Student: The target is a BlaI/MecI/CopY family transcriptional regulator from Cruoricaptor ignavus.
Target sequence: MEKLTPAEEHLMLLFWELGEFYLKDAMAALPEPKLHQNTVSTYLKILTKKGFLHAEKEGRLMRYTTAKPREIYANELLDHLIKNYFGGDFDLIQMSYSQHQRPLAKTENSAVSNFLEELTSGKKSKTKKKKKSKK
Starting binder, a nanobody numbered straight along its chain: QVQLVESGGGLVQAGGSLRLSCAASGFTYIPTYMAWYRQAPGKEREWVAAINVADGTTKYADSVKGRFTISRDNAKNTVYLQMNSLKPEDTAVYYCYVLANGNYWGQGTQVTVSA

Here is the predicted structure of the unmutated complex.
């Protein structure tokens, strides 16, 4: 899969919110201190080549639209993490996270959070072995 | 429990058309996205098209935009990929994908486009 560098990811998080935009709109959405316009233009070309944006020429302007949806990319990252760091076992992610007891920051993407919670809490049919010590 | 059943693959000459179908069943949660991926021999699997279930918005990889159309039938919970103006480069195994309470993949259907 095509992966975003940290800088590219930061920009795509902004561009997914815009949906459709011109370079001027991208510049207006940047936080301070702003990247130089030539730098942003270069990133727009890179992101288009990686399949995250479409670019359509409108006269002298280029209109950008998002291509691969944020949710699709997020799940590709999750699949990558599971396969390469957790042996294809999603339950190992939950176990690792619980052992470190790190507070999970709330996100605007509540559907993804609910989805992950449902996966980890799943229908369990595991037989609970109660230790009954008779001594 | 969740099942994705793909159909519509086959052999077609360049310039031809195919329509892939993916019937989804067994979901207890509303899907958020339905999509198609493809994998050519010796290459990584790549995203082709997606449809947002809530608002019907469609998105396409640059290589297929204008030639392929993703759509769905709410009544049958089926997603389609209409593939027009097929090229030999479109030859691949095509996988249905559904994002719901999990990531769900079909087993794939072969599409072969001959010169």
């Amino acid at each position: 899969m095509e992966k975003l560098t940290p800088a590219e990811e930061h920009l795509m998080l902004l561009f997914w919110e815009l949906g459709e935009f011109y370079l001027k709109d991208a510049m207006a959405a940047l936080p301070e201190p702003k990247l130089h316009q030539n730098t942003v233009s270069t990133y727009l070309k890179i992101l288009t080549k990686k399949g995250f944006l479409h670019a359509e020429k409108e006269g002298r302007l280029m209109r950008y639209t998002t291509a691969k949806p944020r949710e699709i990319y997020a799940n590709e990252l999750l699949d990558h993490l599971i396969k390469n760091y957790f042996g294809g076992d999603f339950d190992l992610i939950q176990m690792s996270y619980s052992q470190h007891q790190r507070p999970l920051a709330k996100t605007e993407n509540s559907a993804v959070s609910n989805f992950l919670e449902e996966l980890t809490s799943g229908k369990k049919s595991k037989t609970k072995k109660k230790k009954k010590s008779k001594k | 429990q969740v099942q994705l059943v793909e159909s519509g693959g086959g052999l077609v000459q360049a310039g031809g058309s195919l329509r892939l179908s993916c019937a989804a069943s067994g979901f207890t949660y509303i899907p958020t996205y339905m999509a198609w991926y493809r994998q050519a021999p010796g290459k990584e699997r790549e995203w082709v098209a997606a449809i947002n279930v809530a608002d019907g918005t469609t998105k396409y990889a640059d290589s297929v935009k204008g030639r392929f159309t993703i759509s769905r039938d709410n009544a049958k919970n089926t997603v389609y990929l209409q593939m027009n103006s097929l090229k030999p480069e479109d030859t691949a195994v095509y996988y249905c994908y559904v994002l719901a309470n999990g990531n769900y993949w079909g087993q794939g259907t072969q599409v072969t486009v001959s010169a």
The structures and binding outcomes discussed here all come from computation; none has been measured. The first edit is G102V, in the third binding loop (CDR3). What is the verdict on it?

Tutor: Detrimental, by prediction, so the starting sequence remains the working design. The binder's Gly102 has no steady contact with the target, and Val102 can't be placed with confidence. The contacts therefore don't explain the loss. One possibility is that a bulkier residue disturbs the loop itself, but that is a guess.

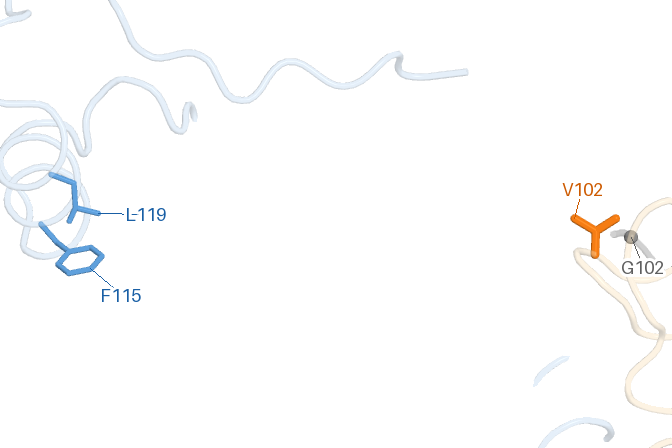
Close-up of G102V, with the old side chain in gray, the new one in orange and the target's Phe115 and Leu119 in blue. The close-ups each come from a single predicted structure, whose polar contacts are dashed; the description keeps to bonds found in a majority of the models.

Student: Next is K59L, in the second binding loop (CDR2). Is this variant likely to gain or lose affinity for the target?

Tutor: Likely to lose affinity, according to the model, so Lys59 stays. That lysine hydrogen-bonds to the target's Thr66, including its backbone, and packs against Thr66, Ala67 and Pro69. Leu59 has no reliable modelled position. A purely greasy side chain probably suits this partly polar patch poorly.

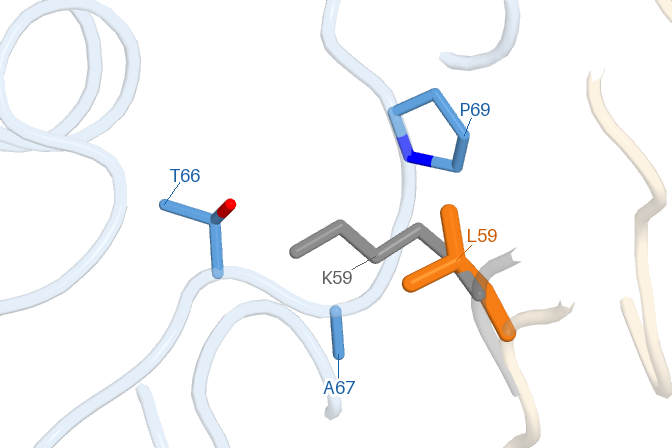
Close-up of K59L beside the target's Thr66, Ala67 and Pro69.

Student: Back to CDR3 for G102F. Does it weaken or strengthen the binder's grip on the target?

Tutor: Neither; the predicted grip is essentially unchanged, and the working design keeps its glycine. Gly102 makes no steady contact, and Phe102 has no dependable pose. Since the larger phenylalanine costs nothing noticeable here, size alone can't account for what valine does at this position.

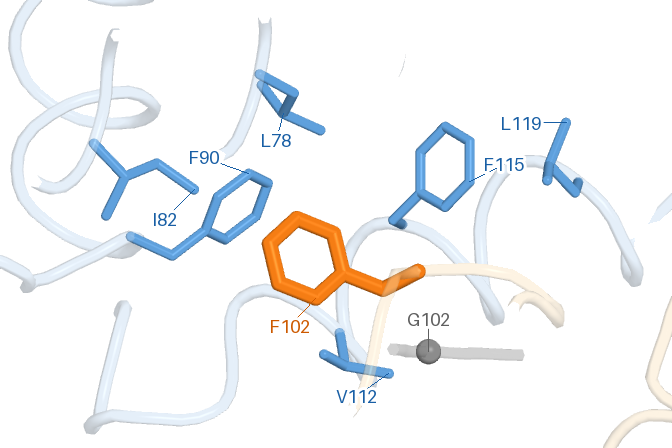
Close-up of G102F, with the target's Leu78, Ile82, Phe90, Val112, Phe115 and Leu119 drawn.

Student: Now Y97R, also in CDR3. Does it favour binding or disfavour it?

Tutor: It is predicted to favour it, by a clear margin, so Arg97 joins the working design. Tyr97 packs against the target's Ile72. Arg97 instead packs against Asn75 and forms a salt bridge with Asp79, both on a target helix. The likely gain is the pairing of opposite charges, which tyrosine can't offer. It comes even though the binder's Lys59 loses its packing on Thr66 and Ala67.

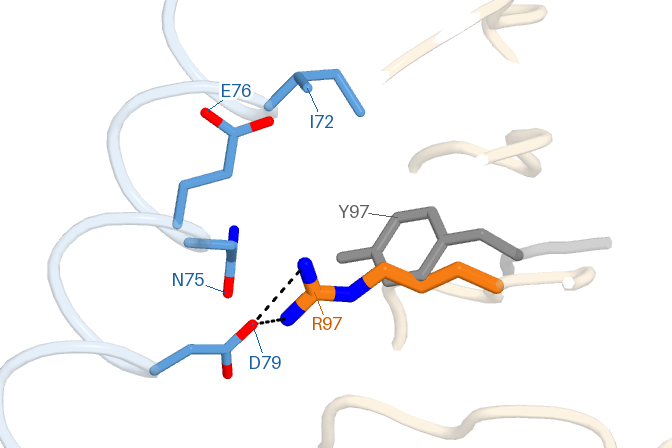
Close-up of Y97R, with the target's Ile72, Asn75, Glu76 and Asp79 drawn.

Student: With Arg97 in place, the next edit is L99Y, two residues along CDR3. What is its impact on binding strength?

Tutor: Predicted binding strength is unaffected, and Leu99 is kept. The leucine packs against the target's Glu71 and Asn75; Tyr99 packs against Ile72 and Asn75. One set of packing contacts replaces another, which may be why the two come out level.

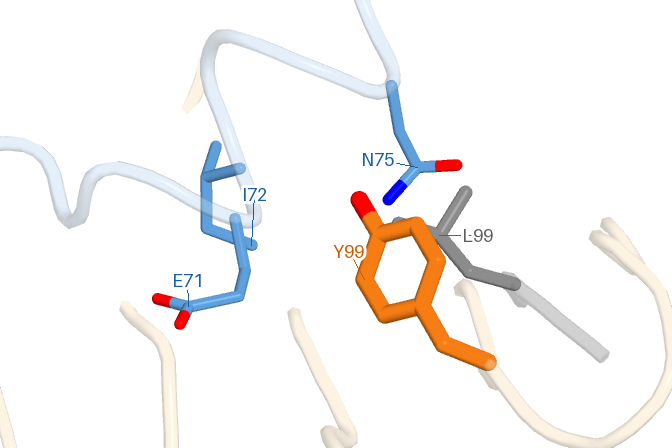
Close-up of L99Y beside the target's Glu71, Ile72 and Asn75.

Student: On to the first binding loop (CDR1), with Y33N. Verdict?

Tutor: Strongly detrimental in the predictions, so Tyr33 stays. It packs against the target's Pro69 and Glu71, while Asn33 can't be positioned with confidence. Asparagine is smaller and has no aromatic ring, so it probably can't cover the same surface.

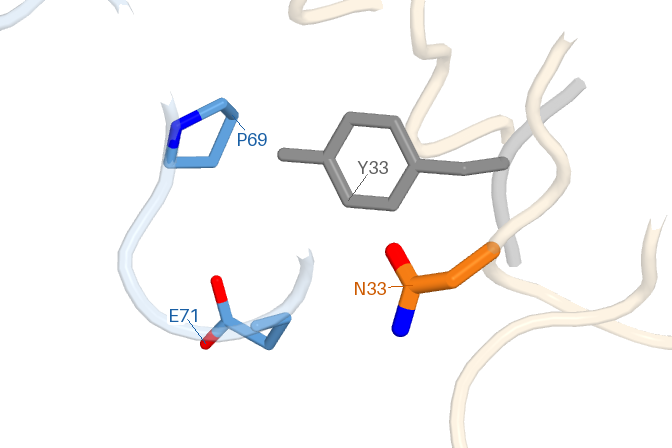
Close-up of Y33N beside the target's Pro69 and Glu71.

Student: What about Y33I, which puts a greasy side chain there instead? Is it likely to gain or lose affinity?

Tutor: Likely to lose a great deal of affinity, again by prediction, and the working design is unchanged. The tyrosine's packing on Pro69 and Glu71 is at stake once more, and Ile33 has no trustworthy pose. Isoleucine is nonpolar but not aromatic, so greasiness alone doesn't seem to replace tyrosine.

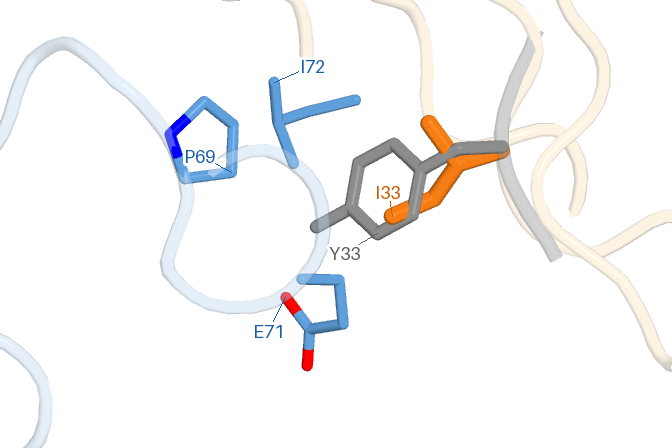
Close-up of Y33I, laid onto the earlier design's pose, with the target's Pro69, Glu71 and Ile72 drawn.

Student: Next is N103S, near the end of CDR3. Does it weaken or strengthen the grip?

Tutor: It is predicted to strengthen it, plainly, so Ser103 is carried forward. The result is surprising on contacts alone: Asn103 hydrogen-bonds to the target's Asn75 and packs on it, whereas the smaller Ser103 hardly reaches that residue. Elsewhere, the binder's Thr32 gains a hydrogen bond to the target's Glu71. That may help, but it doesn't clearly account for the improvement.

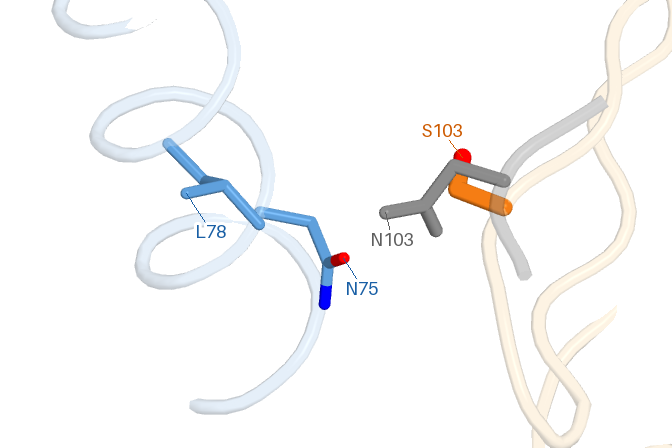
Close-up of N103S, with the target's Asn75 and Leu78 drawn.

Student: Now R97T, at the position that took arginine earlier. Does it favour binding or disfavour it?

Tutor: The model says it disfavours it, heavily, so Arg97 remains. The arginine packs on the target's Asn75 and is paired with Asp79, while Thr97 has no well-defined placement. Threonine carries no charge, so it can't form a salt bridge with Asp79. That fits the earlier gain from arginine.

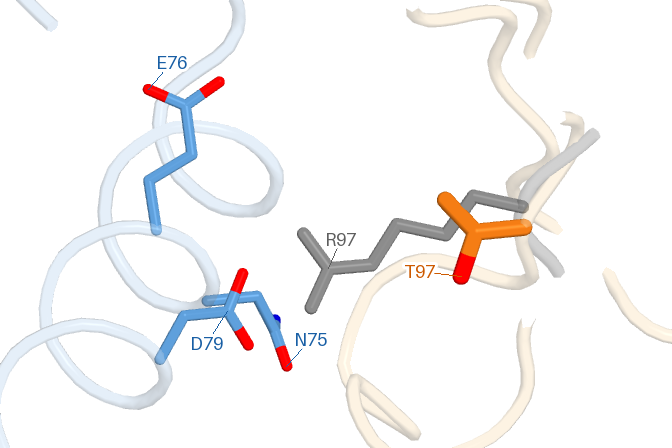
Close-up of R97T, laid onto the earlier design's pose, with the target's Asn75, Glu76 and Asp79 drawn.

Student: Returning to CDR2, the edit is K59S. What does it do to binding strength?

Tutor: Predicted binding strength increases, clearly, and Ser59 enters the working design. Lys59 hydrogen-bonds to the backbone of the target's Thr66 and packs on Thr66 and Pro69. Ser59 keeps only the packing on Pro69, and the binder's Arg97 loses its packing on Asn75. The listed contacts shrink, so they don't explain the gain. They do suggest that the lysine's hydrogen bond isn't essential.

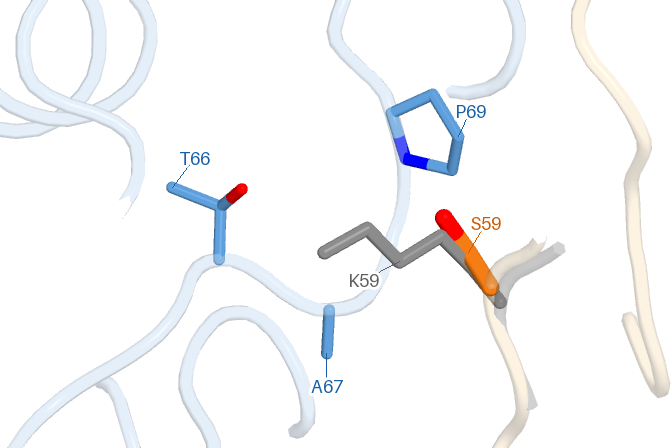
Close-up of K59S beside the target's Thr66, Ala67 and Pro69.

Student: What is the verdict on L99P in CDR3?

Tutor: Detrimental, and by a wide margin in the predictions; Leu99 stays. The leucine packs on the target's Glu71 and Asn75, but Pro99 keeps only Asn75. The whole modelled pose also shifts, and Arg97 gains packing on Asn75 and a hydrogen bond to its backbone. Those gains evidently don't compensate. Proline is rigid, so it may force the loop into a less suitable shape.

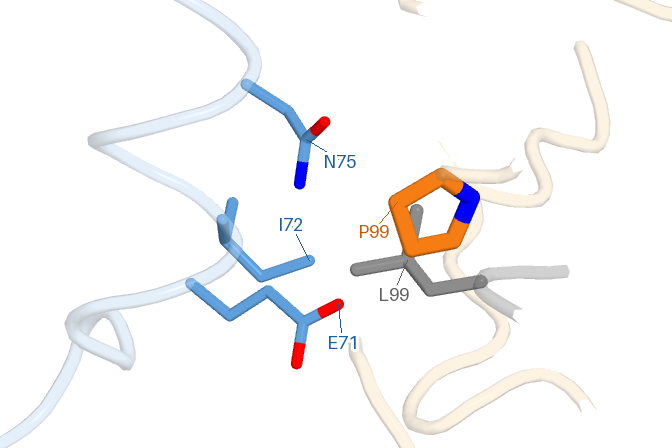
Close-up of L99P beside the target's Glu71, Ile72 and Asn75.

Student: G102D puts a negative charge at the glycine position. Is it likely to gain or lose affinity?

Tutor: Likely to lose much of it, as modelled, so Gly102 is retained. Neither the glycine nor Asp102 makes a steady contact with the target, so the contacts give no reason for so large a drop.

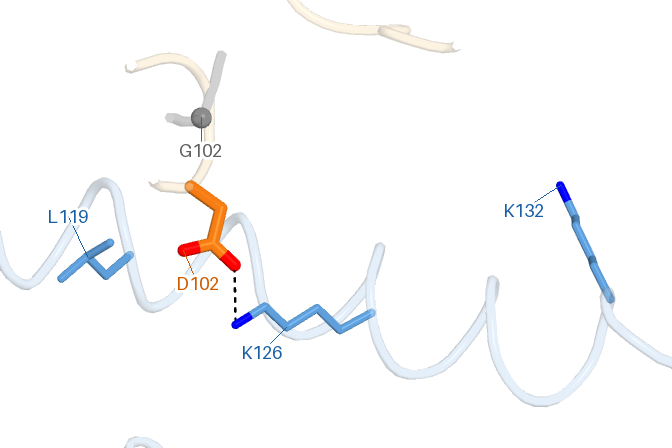
Close-up of G102D, with the target's Leu119, Lys126 and Lys132 drawn.

Student: The next edit is S59D, in CDR2. Does it weaken or strengthen the grip?

Tutor: It is expected to weaken it severely, so Ser59 stays. The serine packs on the target's Pro69, whereas Asp59 can't be placed reliably. Aspartate is polar like serine but carries a charge, which may be what this spot tolerates poorly.

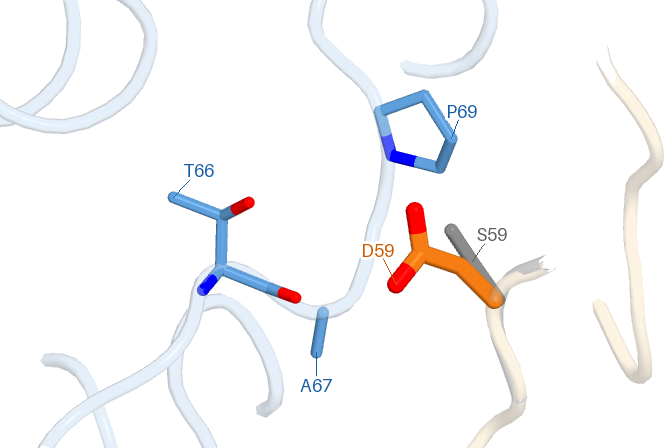
Close-up of S59D, laid onto the earlier design's pose, with the target's Thr66, Ala67 and Pro69 drawn.

Student: And S59Y, an aromatic side chain at the same position: does it favour binding or disfavour it?

Tutor: It disfavours it strongly, the predictions say, and the working design still carries Ser59. The small serine rests against Pro69; no confident position emerges for Tyr59. Tyrosine is much larger, and its bulk may not fit here.

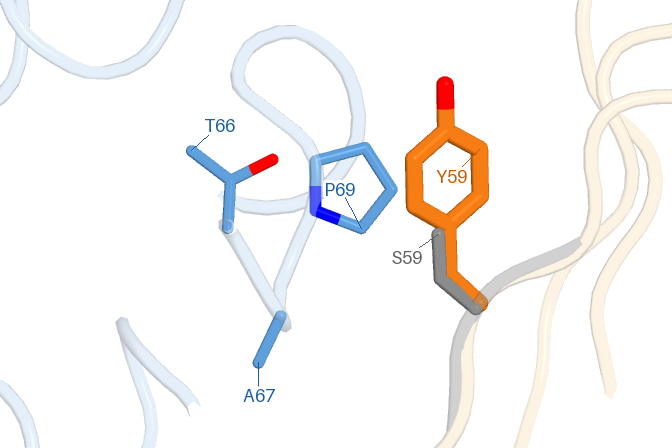
Close-up of S59Y, laid onto the earlier design's pose, with the target's Thr66, Ala67 and Pro69 drawn.

Student: In CDR1 again, Y33R offers a positive charge close to the target's Glu71. What is the impact on binding strength?

Tutor: Predicted binding strength decreases sharply, and Tyr33 is kept. In the current working design the tyrosine packs on Pro69, Glu71 and Ile72. Arg33 has no settled pose, so no salt bridge with Glu71 can be claimed. The aromatic packing probably matters more here than a possible charge pairing.

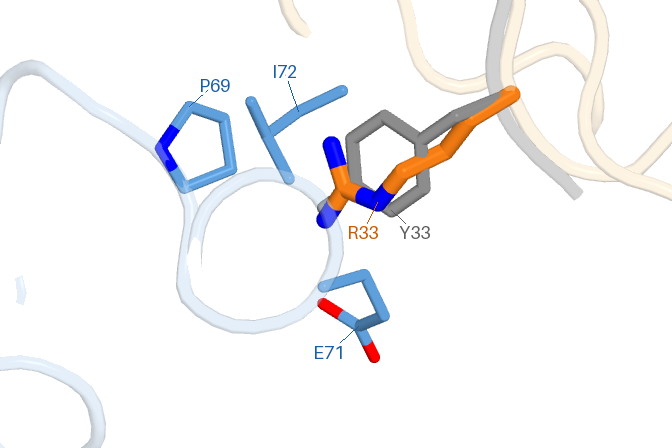
Close-up of Y33R, laid onto the earlier design's pose, with the target's Pro69, Glu71 and Ile72 drawn.

Student: Y33N has been tried before, but the working design now has Ser103 and Ser59. What is the verdict this time?

Tutor: Still strongly detrimental by prediction, so Tyr33 remains. It packs on the target's Pro69, Glu71 and Ile72, and Asn33 again lacks a dependable placement. The changed background doesn't rescue asparagine, which fits a lasting need for the aromatic ring.

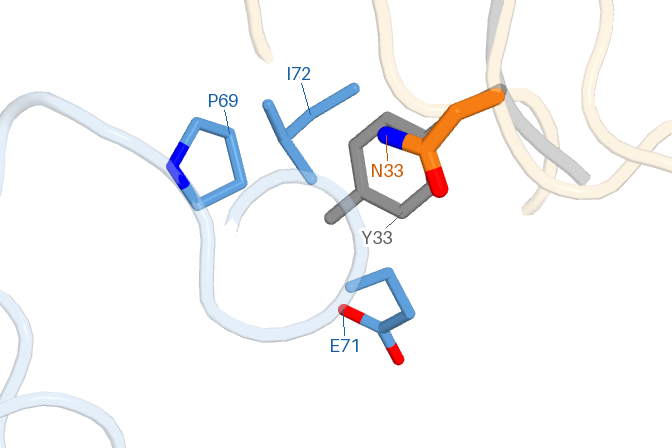
Close-up of Y33N on the later working design, laid onto the earlier pose, with the target's Pro69, Glu71 and Ile72 drawn.

Student: L99K would also bring a positive charge near Glu71. Is it likely to gain or lose affinity?

Tutor: Likely to lose a lot of affinity, on the model's account, and Leu99 stays. The leucine packs on the target's Glu71 and Asn75, while Lys99 can't be placed with confidence. Despite the acidic neighbour, a charged, flexible side chain seems a poor substitute for leucine's nonpolar packing.

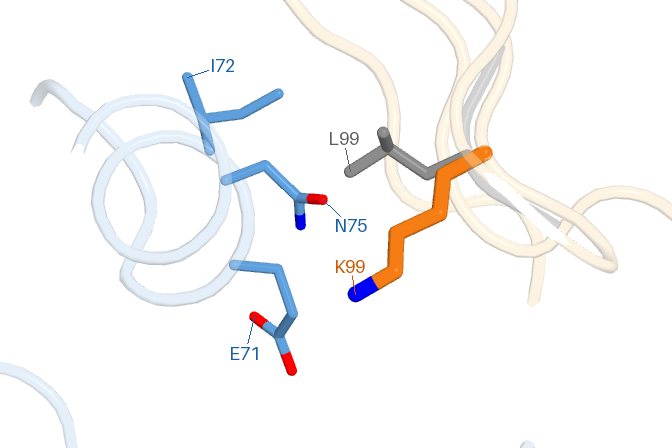
Close-up of L99K, laid onto the earlier design's pose, with the target's Glu71, Ile72 and Asn75 drawn.

Student: Then S59V, in CDR2. Does it weaken or strengthen the grip?

Tutor: It is predicted to weaken it greatly, so Ser59 is retained. Val59 still packs on the target's Pro69, as serine does, but the binder's Trp47 loses its packing on Ala67. Keeping the Pro69 contact is evidently not enough. Valine's lack of polarity may count against it, as leucine's may have.

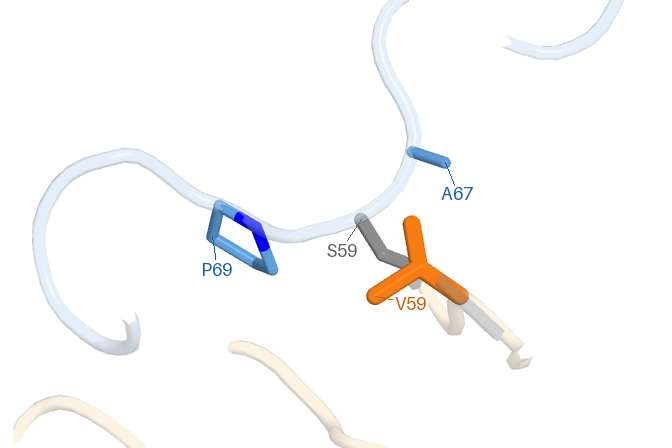
Close-up of S59V beside the target's Ala67 and Pro69.

Student: Which design is the overall best, then?

Tutor: The one carrying Y97R + N103S + K59S, with a large predicted improvement over the start. Its modelled interface is only moderately certain.
Best design: QVQLVESGGGLVQAGGSLRLSCAASGFTYIPTYMAWYRQAPGKEREWVAAINVADGTTSYADSVKGRFTISRDNAKNTVYLQMNSLKPEDTAVYYCRVLANGSYWGQGTQVTVSA

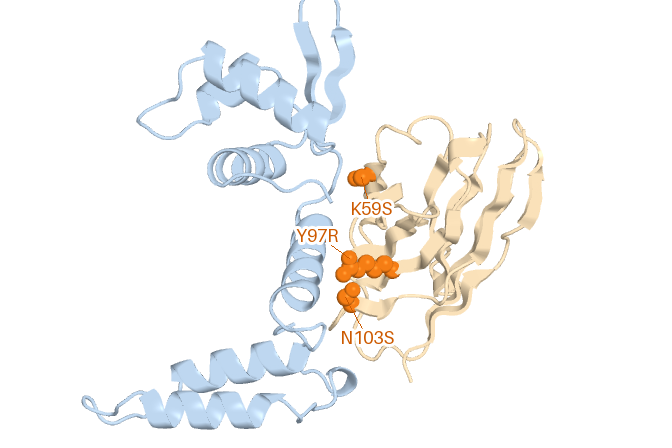
The whole final complex, with the target in pale blue, the binder in pale orange and the side chains that differ from the start as orange spheres.

Student: What does this target want from a binder?

Tutor: The predictions favor an aromatic tyrosine at position 33, against the target's Pro69, Glu71 and Ile72; asparagine, isoleucine and arginine all fare far worse. At 97 they favor a positive charge facing Asp79, and both tyrosine and threonine are inferior to arginine.

Position 99 wants nonpolar or aromatic packing near Glu71 and Asn75. Leucine and tyrosine come out level, while proline and lysine are best avoided. At 59, a small, uncharged polar serine does best beside Pro69; leucine, valine, tyrosine and aspartate all lose, though leucine was tried only against the original lysine.

The reasons are less clear in the rest of CDR3. Serine beats asparagine at 103, despite fewer contacts. Glycine is the safe choice at 102: phenylalanine is tolerated in the starting design, but valine hurts and aspartate hurts badly.

The framework also carries part of the modelled interface. Trp47 packs along the target's Ala67, Lys68, Pro69 and Ile72, Tyr37 hydrogen-bonds to Glu76, and Asp62 hydrogen-bonds to His54. None of these was edited, so keeping them is a sensible precaution rather than a tested lesson.